# Minibinder design against an actinomycete single-stranded DNA-binding protein

A tryptophan on one of the target's strands is the landmark of this site, a broad aromatic surface in a face that also carries several arginines. The target is a single-stranded DNA-binding protein from Actinomycetes, and the binder is a helical protein of 64 residues. All structures here are models, and every rise or fall in binding is computed, with no measurement to confirm it.

Target sequence: MTGKTPMTITGNLCADIELRFTPNGVAVTNFTVASTPRHYNKQTLKWEDGETLFIRCRVWRDQAENMAESRLRKGTRVTVTGNLQQASWQDEQENKHTVYELEAEDVAASMRYAQVTVKRIVRDQQESGTHTTQTRGAEAAQPV

Starting binder: DKKAIREILAKLYEIAKKRGSLGDSFKKELFKLYRKLVKEKGLSKEEADEEFLFFLFDLKALFQ

Folding the sequences together gives this model.
Amino acid sequence: MTGKTPMTITGNLCADIELRFTPNGVAVTNFTVASTPRHYNKQTLKWEDGETLFIRCRVWRDQAENMAESRLRKGTRVTVTGNLQQASWQDEQENKHTVYELEAEDVAASMRYAQVTVKRIVRDQQESGTHTTQTRGAEAAQPV
Amino acid sequence: DKKAIREILAKLYEIAKKRGSLGDSFKKELFKLYRKLVKEKGLSKEEADEEFLFFLFDLKALFQ
């Protein structure tokens, strides 16, 4: 893990989640998070909004699909942790364009102002794992 | 149309995949070819530029 720039941002989705696929068939979603910091104003004795930061994010594979199947909407509050990436290119007139993007490792729905319902993702349990999931009744007799 | 733009990018994606790297001079060659194809097909420059951003980060992830 050399040279990566970790970043965490909490804010609101600027749009609904849309899923896409790369030419190789890899699921990915791109979205923007709007984070408005707050600061204390000693003269008004109130917290005030600062300038909004907009960060473009990307999420890969199963997490992208999970986000698309969740009920996330424009305005939903999320926390994104990941690594900041840069890409640049030159156009036909040799002008350099540089853009930044947060490559997400984890996206979480914030419960600061919302309630969240969780649906567990279950993968291919039919052959090997089916019997182990029945221990719930026995395990419930031994909480904590 | 986004569909036609994405078809162009899919071809460029395969070219980049075969090359195996994404240096500055190669990115310039890709962008020149991309703009030529977009212009020849009369596709929207604004939509094409946005799709190129997604493509560039898709490629970056491929070579990580």

That tryptophan is the target's Trp89, and the starting binder meets it with Phe31 from helix 2 and Phe52, Leu53 and Leu56 from helix 3. Further along helix 3, Phe57 lies across the target's strands, and Asp58 forms salt bridges with the target's Arg20 and Arg58. Helix 1 reaches the target loop holding Pro23 and Asn24.

Each variant applies one or more swaps to the running best, initially the starting binder, and is compared with it. Swaps always refer to binder residues.

## 1. Positions 10, 54, 57 and 61

With Ala10→Tyr, Phe54→Glu, Phe57→Arg and Ala61→Phe, computed binding goes down sharply. Before the swaps, Ala10 grazes the target's Pro23, Phe54 rests against Asn30, Phe57 covers a patch around Ala87 and Val99, and Ala61 touches Trp60. The variant cannot be placed reliably, so its contacts are unknown. An arginine close to the target's Arg58 could be repelled, but no swap can be singled out.

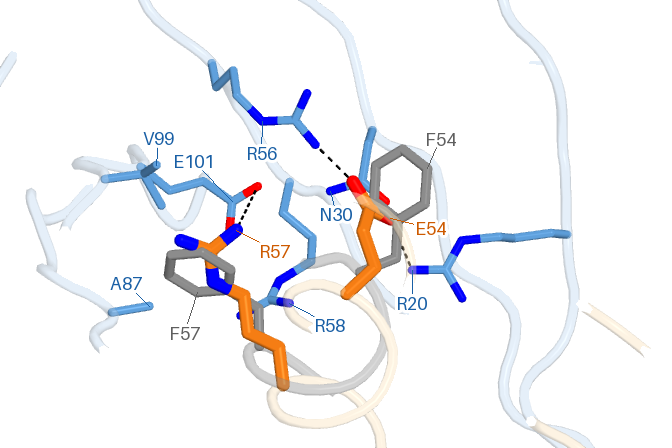
Phe57→Arg and Phe54→Glu near the target's Arg20, Asn30, Arg58 and Val99, with old side chains in gray, new ones in orange and target residues in blue. Here and below, any dashes link polar atoms that lie close in one sampled model; some don't hold up in repeat predictions, and the text doesn't count them.

## 2. Position 57

Phe57→Ala on its own is predicted to be strongly deleterious. The phenylalanine contacts the target's Arg58, Gln85, Gln86, Ala87, Val99, Tyr100 and Glu101, and without it the model finds no dependable binding mode. A methyl group cannot cover that surface, which suggests that the ring anchors helix 3 to the strands.

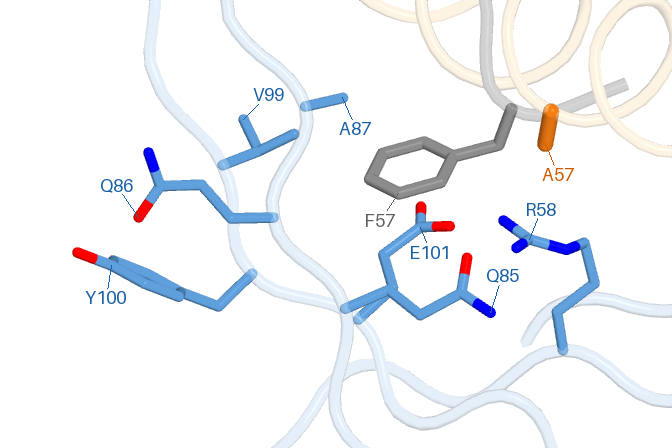
Phe57→Ala among the target's Arg58, Gln85, Ala87, Val99 and Glu101.

## 3. Positions 31 and 57

Pairing Phe31→Thr with Phe57→Tyr is computed to be very unfavorable. The binder's position becomes uncertain, leaving only the old contacts to reason from. Threonine removes the helix 2 ring that lies against the target's Trp89 and Asp91, while tyrosine adds a hydroxyl that may not fit the patch under position 57. Either or both could be responsible.

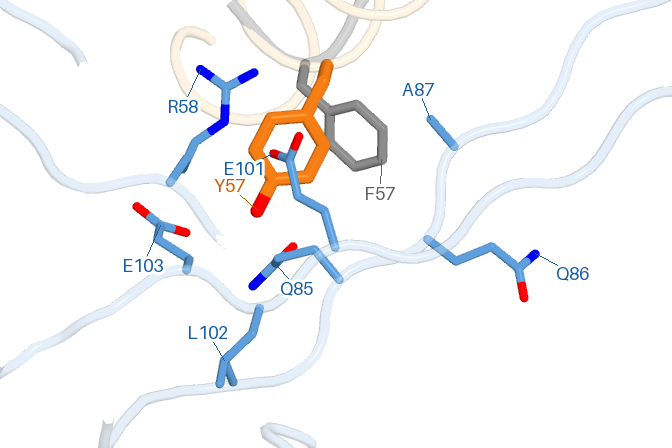
Phe57→Tyr, laid onto the earlier design's pose, with the target's Arg58, Gln85, Ala87, Glu101 and Glu103.

## 4. Positions 10 and 61

Computed binding goes down with Ala10→Phe and Ala61→Leu. Ala10 on helix 1 only brushes the target's Pro23, and Ala61 on helix 3 sits against Trp60. No trustworthy placement emerges with the larger side chains. One or both sites may lack room for them, though the pair does not show which.

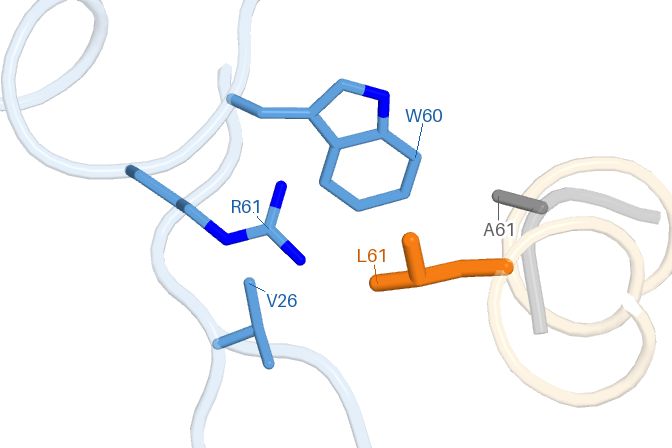
Ala61→Leu beside the target's Val26, Trp60 and Arg61.

## 5. Positions 17 and 57

The variant with Lys17→Glu and Phe57→Gln is predicted to be highly deleterious. It replaces a helix 1 lysine that hydrogen-bonds to the target's Asn24 and puts a polar amide where the ring covers the strands. Its own contacts cannot be read with confidence. Given the alanine result, losing Phe57 could be enough to explain the drop, and the effect of Glu17 stays unknown.

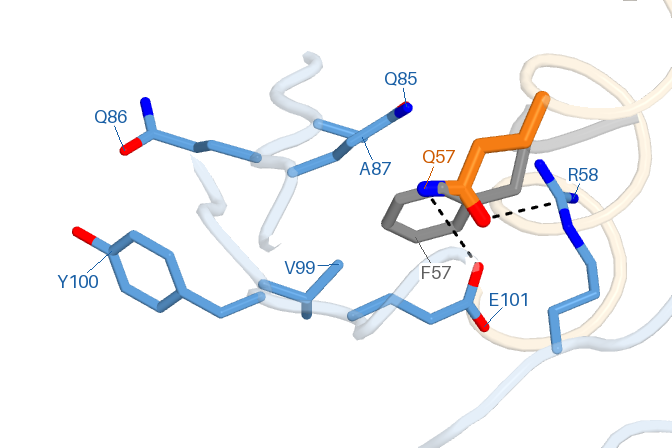
Phe57→Gln with the target's Arg58, Gln85, Ala87, Val99 and Glu101.

## 6. Positions 52, 54, 57 and 58

Together, Phe52→Leu, Phe54→Ser, Phe57→Ile and Asp58→Tyr are computed to be strongly unfavorable. Helix 3 gives up the rings facing the target's Trp89, Asn30 and Val99, along with the charge that pairs with Arg20 and Arg58. The model settles on no reliable arrangement. Isoleucine is hydrophobic but lacks a flat face, which may matter, although the other swaps obscure its share.

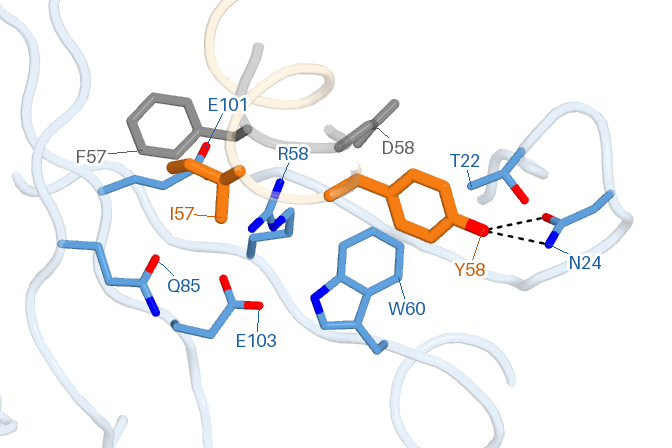
Phe57→Ile and Asp58→Tyr near the target's Thr22, Arg58, Trp60, Gln85 and Glu101.

## 7. Positions 35, 53, 54 and 58

Under Arg35→Ile, Leu53→Phe, Phe54→Met and Asp58→Glu, computed binding goes down steeply. Originally, Arg35 just reaches the target's Glu92, Leu53 touches Trp89 and Val99, Phe54 meets Asn30, and Asp58 pairs with the arginines. The new complex is too uncertain to interpret, even with Phe57 intact. Crowding at 53 or an overlong acid at 58 are possible causes, neither tested alone. The starting binder remains the running best.

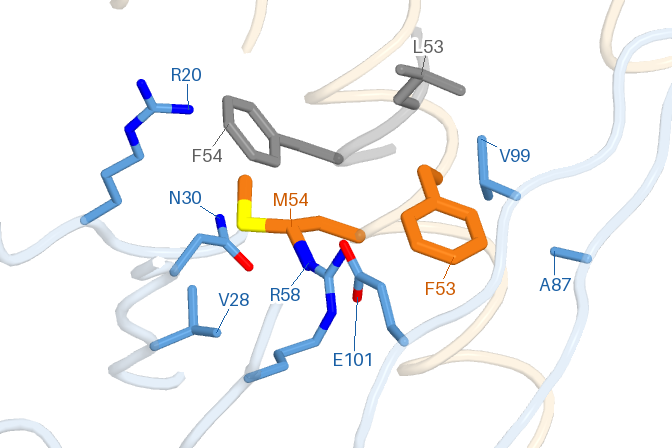
Phe54→Met and Leu53→Phe near the target's Arg20, Asn30, Arg58, Ala87 and Val99.

## 8. Position 31

Phe31→Tyr is predicted to be beneficial, and this variant becomes the running best. Like the phenylalanine, the tyrosine lies against the target's Trp89 and Asp91. Nearby, the binder's Leu53 trades Trp89 for Arg56, and Phe57 loses touch with Tyr100. A ring with a polar tip may suit a spot between a tryptophan and an acid, but no new hydrogen bond appears to support that reading.

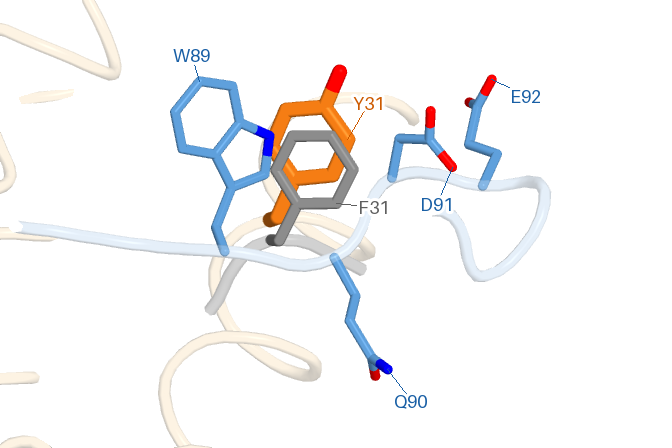
Phe31→Tyr alongside the target's Trp89, Gln90, Asp91 and Glu92.

## 9. Position 54

Computed binding goes up with Phe54→Asn, which is carried forward. In the running best, Phe54 touches the target's Arg20 and Asn30 and has a backbone hydrogen bond with Arg58. Asparagine keeps all of these, and the binder's Glu50 gains a salt bridge to the target's Arg56. These neighbors are polar, so a small amide plausibly suits them better than a bulky hydrophobic ring.

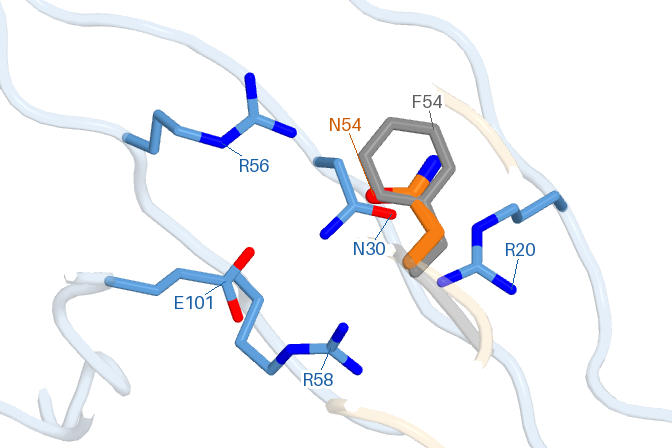
Phe54→Asn among the target's Arg20, Asn30, Arg56 and Arg58.

## 10. Position 60

Lys60→Arg is computed to be unfavorable and is dropped. The lysine, on helix 3, rests against the target's Gln85. Arginine keeps that contact and adds a hydrogen bond to it, but the binder's Asn54 loses its packing with Asn30. The larger charged group may shift the helix enough to outweigh the added bond.

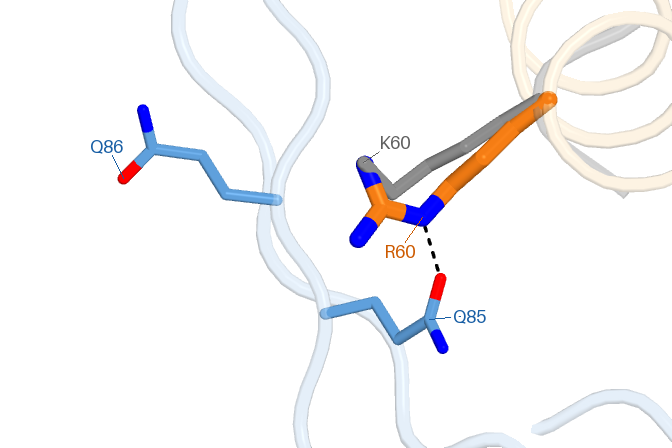
Lys60→Arg next to the target's Gln85 and Gln86.

## 11. Position 21

For Ser21→Glu the prediction is beneficial, and the swap joins the running best. Neither side chain, in the loop after helix 1, makes a lasting contact with the target. The only gain is that the binder's Phe57 again touches Val99, as it does in the starting model. The contacts give no direct explanation, so any effect is probably indirect.

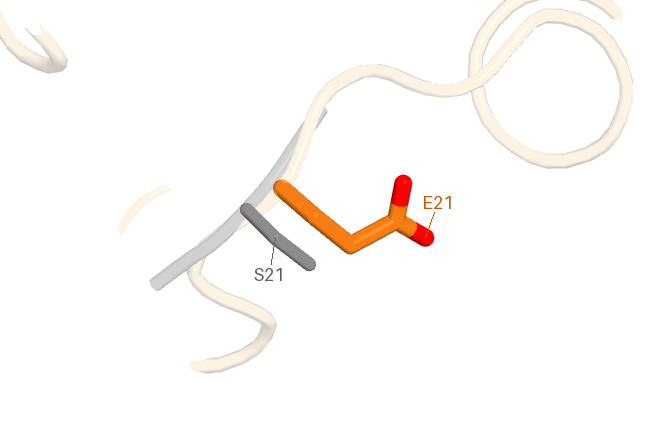
Ser21→Glu, with no target residue close enough to be drawn.

## 12. Positions 53 and 62

Leu53→Val with Leu62→Tyr is computed to be favorable, and both swaps are kept. In this comparison, leucine and valine at 53 both touch the target's Arg56, Trp89 and Val99. Leu62 skims Asn24 and Val144, and Tyr62 skims only Asn24. The binder's Arg6 also comes against the target's Arg20, and its Lys28 against Gln90. A shorter side chain at 53 may let helix 3 sit closer, but neither swap can claim the credit alone.

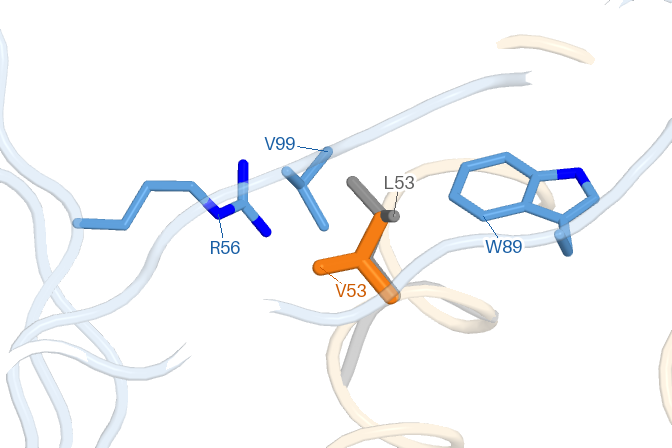
Leu53→Val facing the target's Arg56, Trp89 and Val99.

## 13. Position 35

Arg35→Lys is predicted to be neutral, so the running best keeps its arginine. By this stage Arg35, on helix 2, leans on the target's Glu92 and forms a salt bridge with it. Lysine holds no persistent contact there. The bridge seems to contribute little, as is common for ion pairs exposed to water.

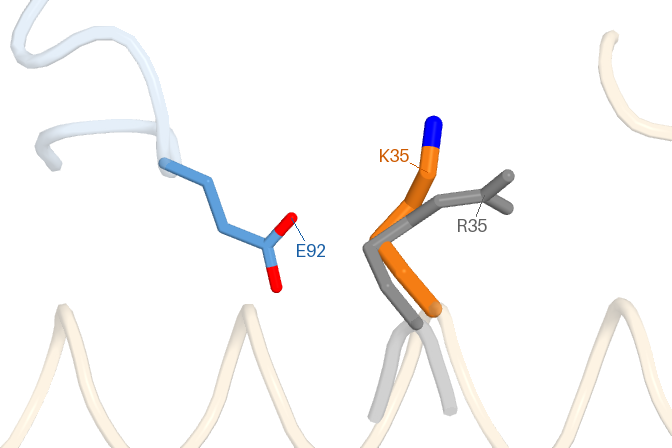
Arg35→Lys near the target's Glu92.

## 14. Position 11

Computed binding stays about level with Lys11→Ser, and the swap is not adopted. Neither residue at this helix 1 position engages the target consistently, so there is probably no interaction to gain or lose.

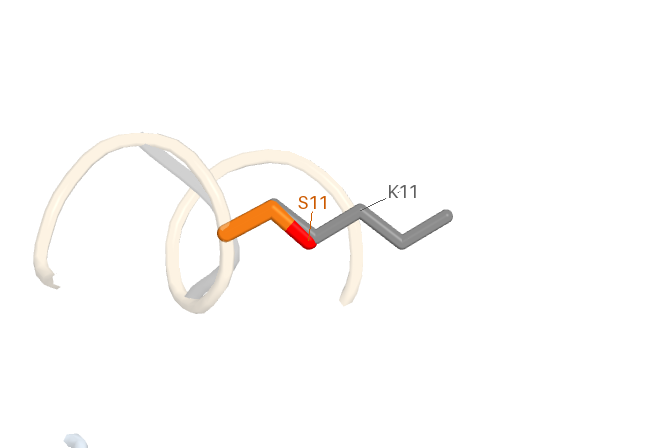
Lys11→Ser, with no target residue within drawing range.

## 15. Positions 13, 50, 56 and 60

With Tyr13→Phe, Glu50→Asp, Leu56→Met and Lys60→Met, computed binding goes up, giving a new running best. Phe13 touches the target's Pro23 and Asn24, where Tyr13 by now touches only Pro23. Asp50 keeps the salt bridge to Arg56 and adds a backbone hydrogen bond with it. Met56 stays on Trp89 but lets go of Ala87, which Met60 takes up in place of the lysine's contact with Gln85.

Elsewhere, the binder's Lys32 reaches Glu92, while its Arg6, Ala10 and Lys17 lose their respective contacts with Arg20, Pro23 and Asn24. Flexible, nonpolar methionines may suit the surface at Ala87 and Trp89, but the gain belongs to the whole set.

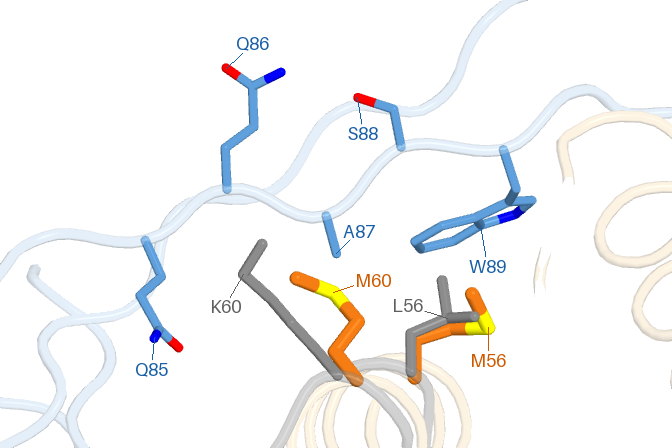
Leu56→Met and Lys60→Met along the target's strand from Gln85 to Trp89.

## 16. Position 52

Phe52→Trp is predicted to be neutral and is left out. Both rings lie against the target's Trp89, and the larger one finds no further partner. Phenylalanine apparently already supplies the useful aromatic contact.

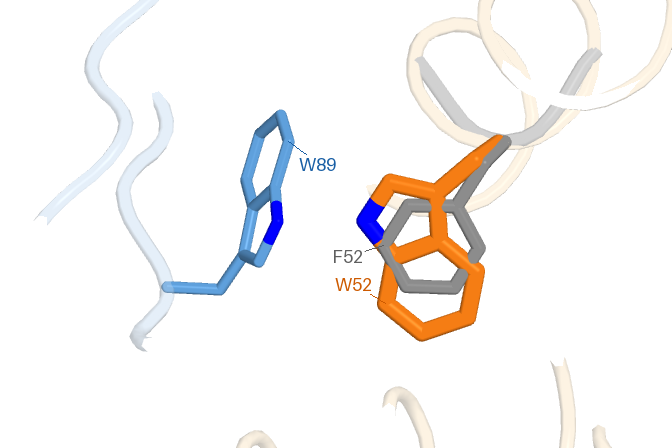
Phe52→Trp against the target's Trp89.

## The resulting design

The overall best is variant 15, which is computed to be far more favorable than the start and has a confidently modelled interface. It carries Tyr13→Phe, Ser21→Glu, Phe31→Tyr, Glu50→Asp, Leu53→Val, Phe54→Asn, Leu56→Met, Lys60→Met and Leu62→Tyr.

Final binder: DKKAIREILAKLFEIAKKRGELGDSFKKELYKLYRKLVKEKGLSKEEADDEFVNFMFDLMAYFQ

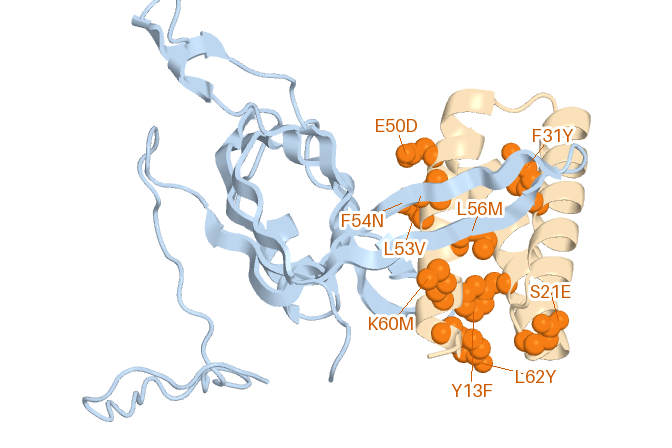
The whole final complex, with the target pale blue, the binder pale orange and the side chains that differ from the start as orange spheres.

## What this target wants

The predictions favor a binder whose helix 3 lays Phe57 across the target's Gln85 to Ala87 and Val99 to Glu101. Around the target's Trp89, they favor tyrosine at binder position 31 and an aromatic at 52, where phenylalanine is sufficient. The best design completes this nonpolar face with Val53, Met56 and Met60, each introduced alongside other swaps.

Facing the target's arginines, the favored side chains are short and polar. In the final model, Asp50 pairs with Arg56, Asp58 pairs with Arg20 and Arg58, and Asn54 hydrogen-bonds to Asn30 and Arg56. Of these, only Asn54 has a predicted benefit shown in isolation. Away from the interface, Glu21 is favored for reasons that remain unclear.

The clearest thing to avoid is replacing Phe57: computed binding falls sharply in every variant that does so, though only alanine is tested alone. The predictions also disfavor arginine at 60 and enlarging Ala10 and Ala61 together.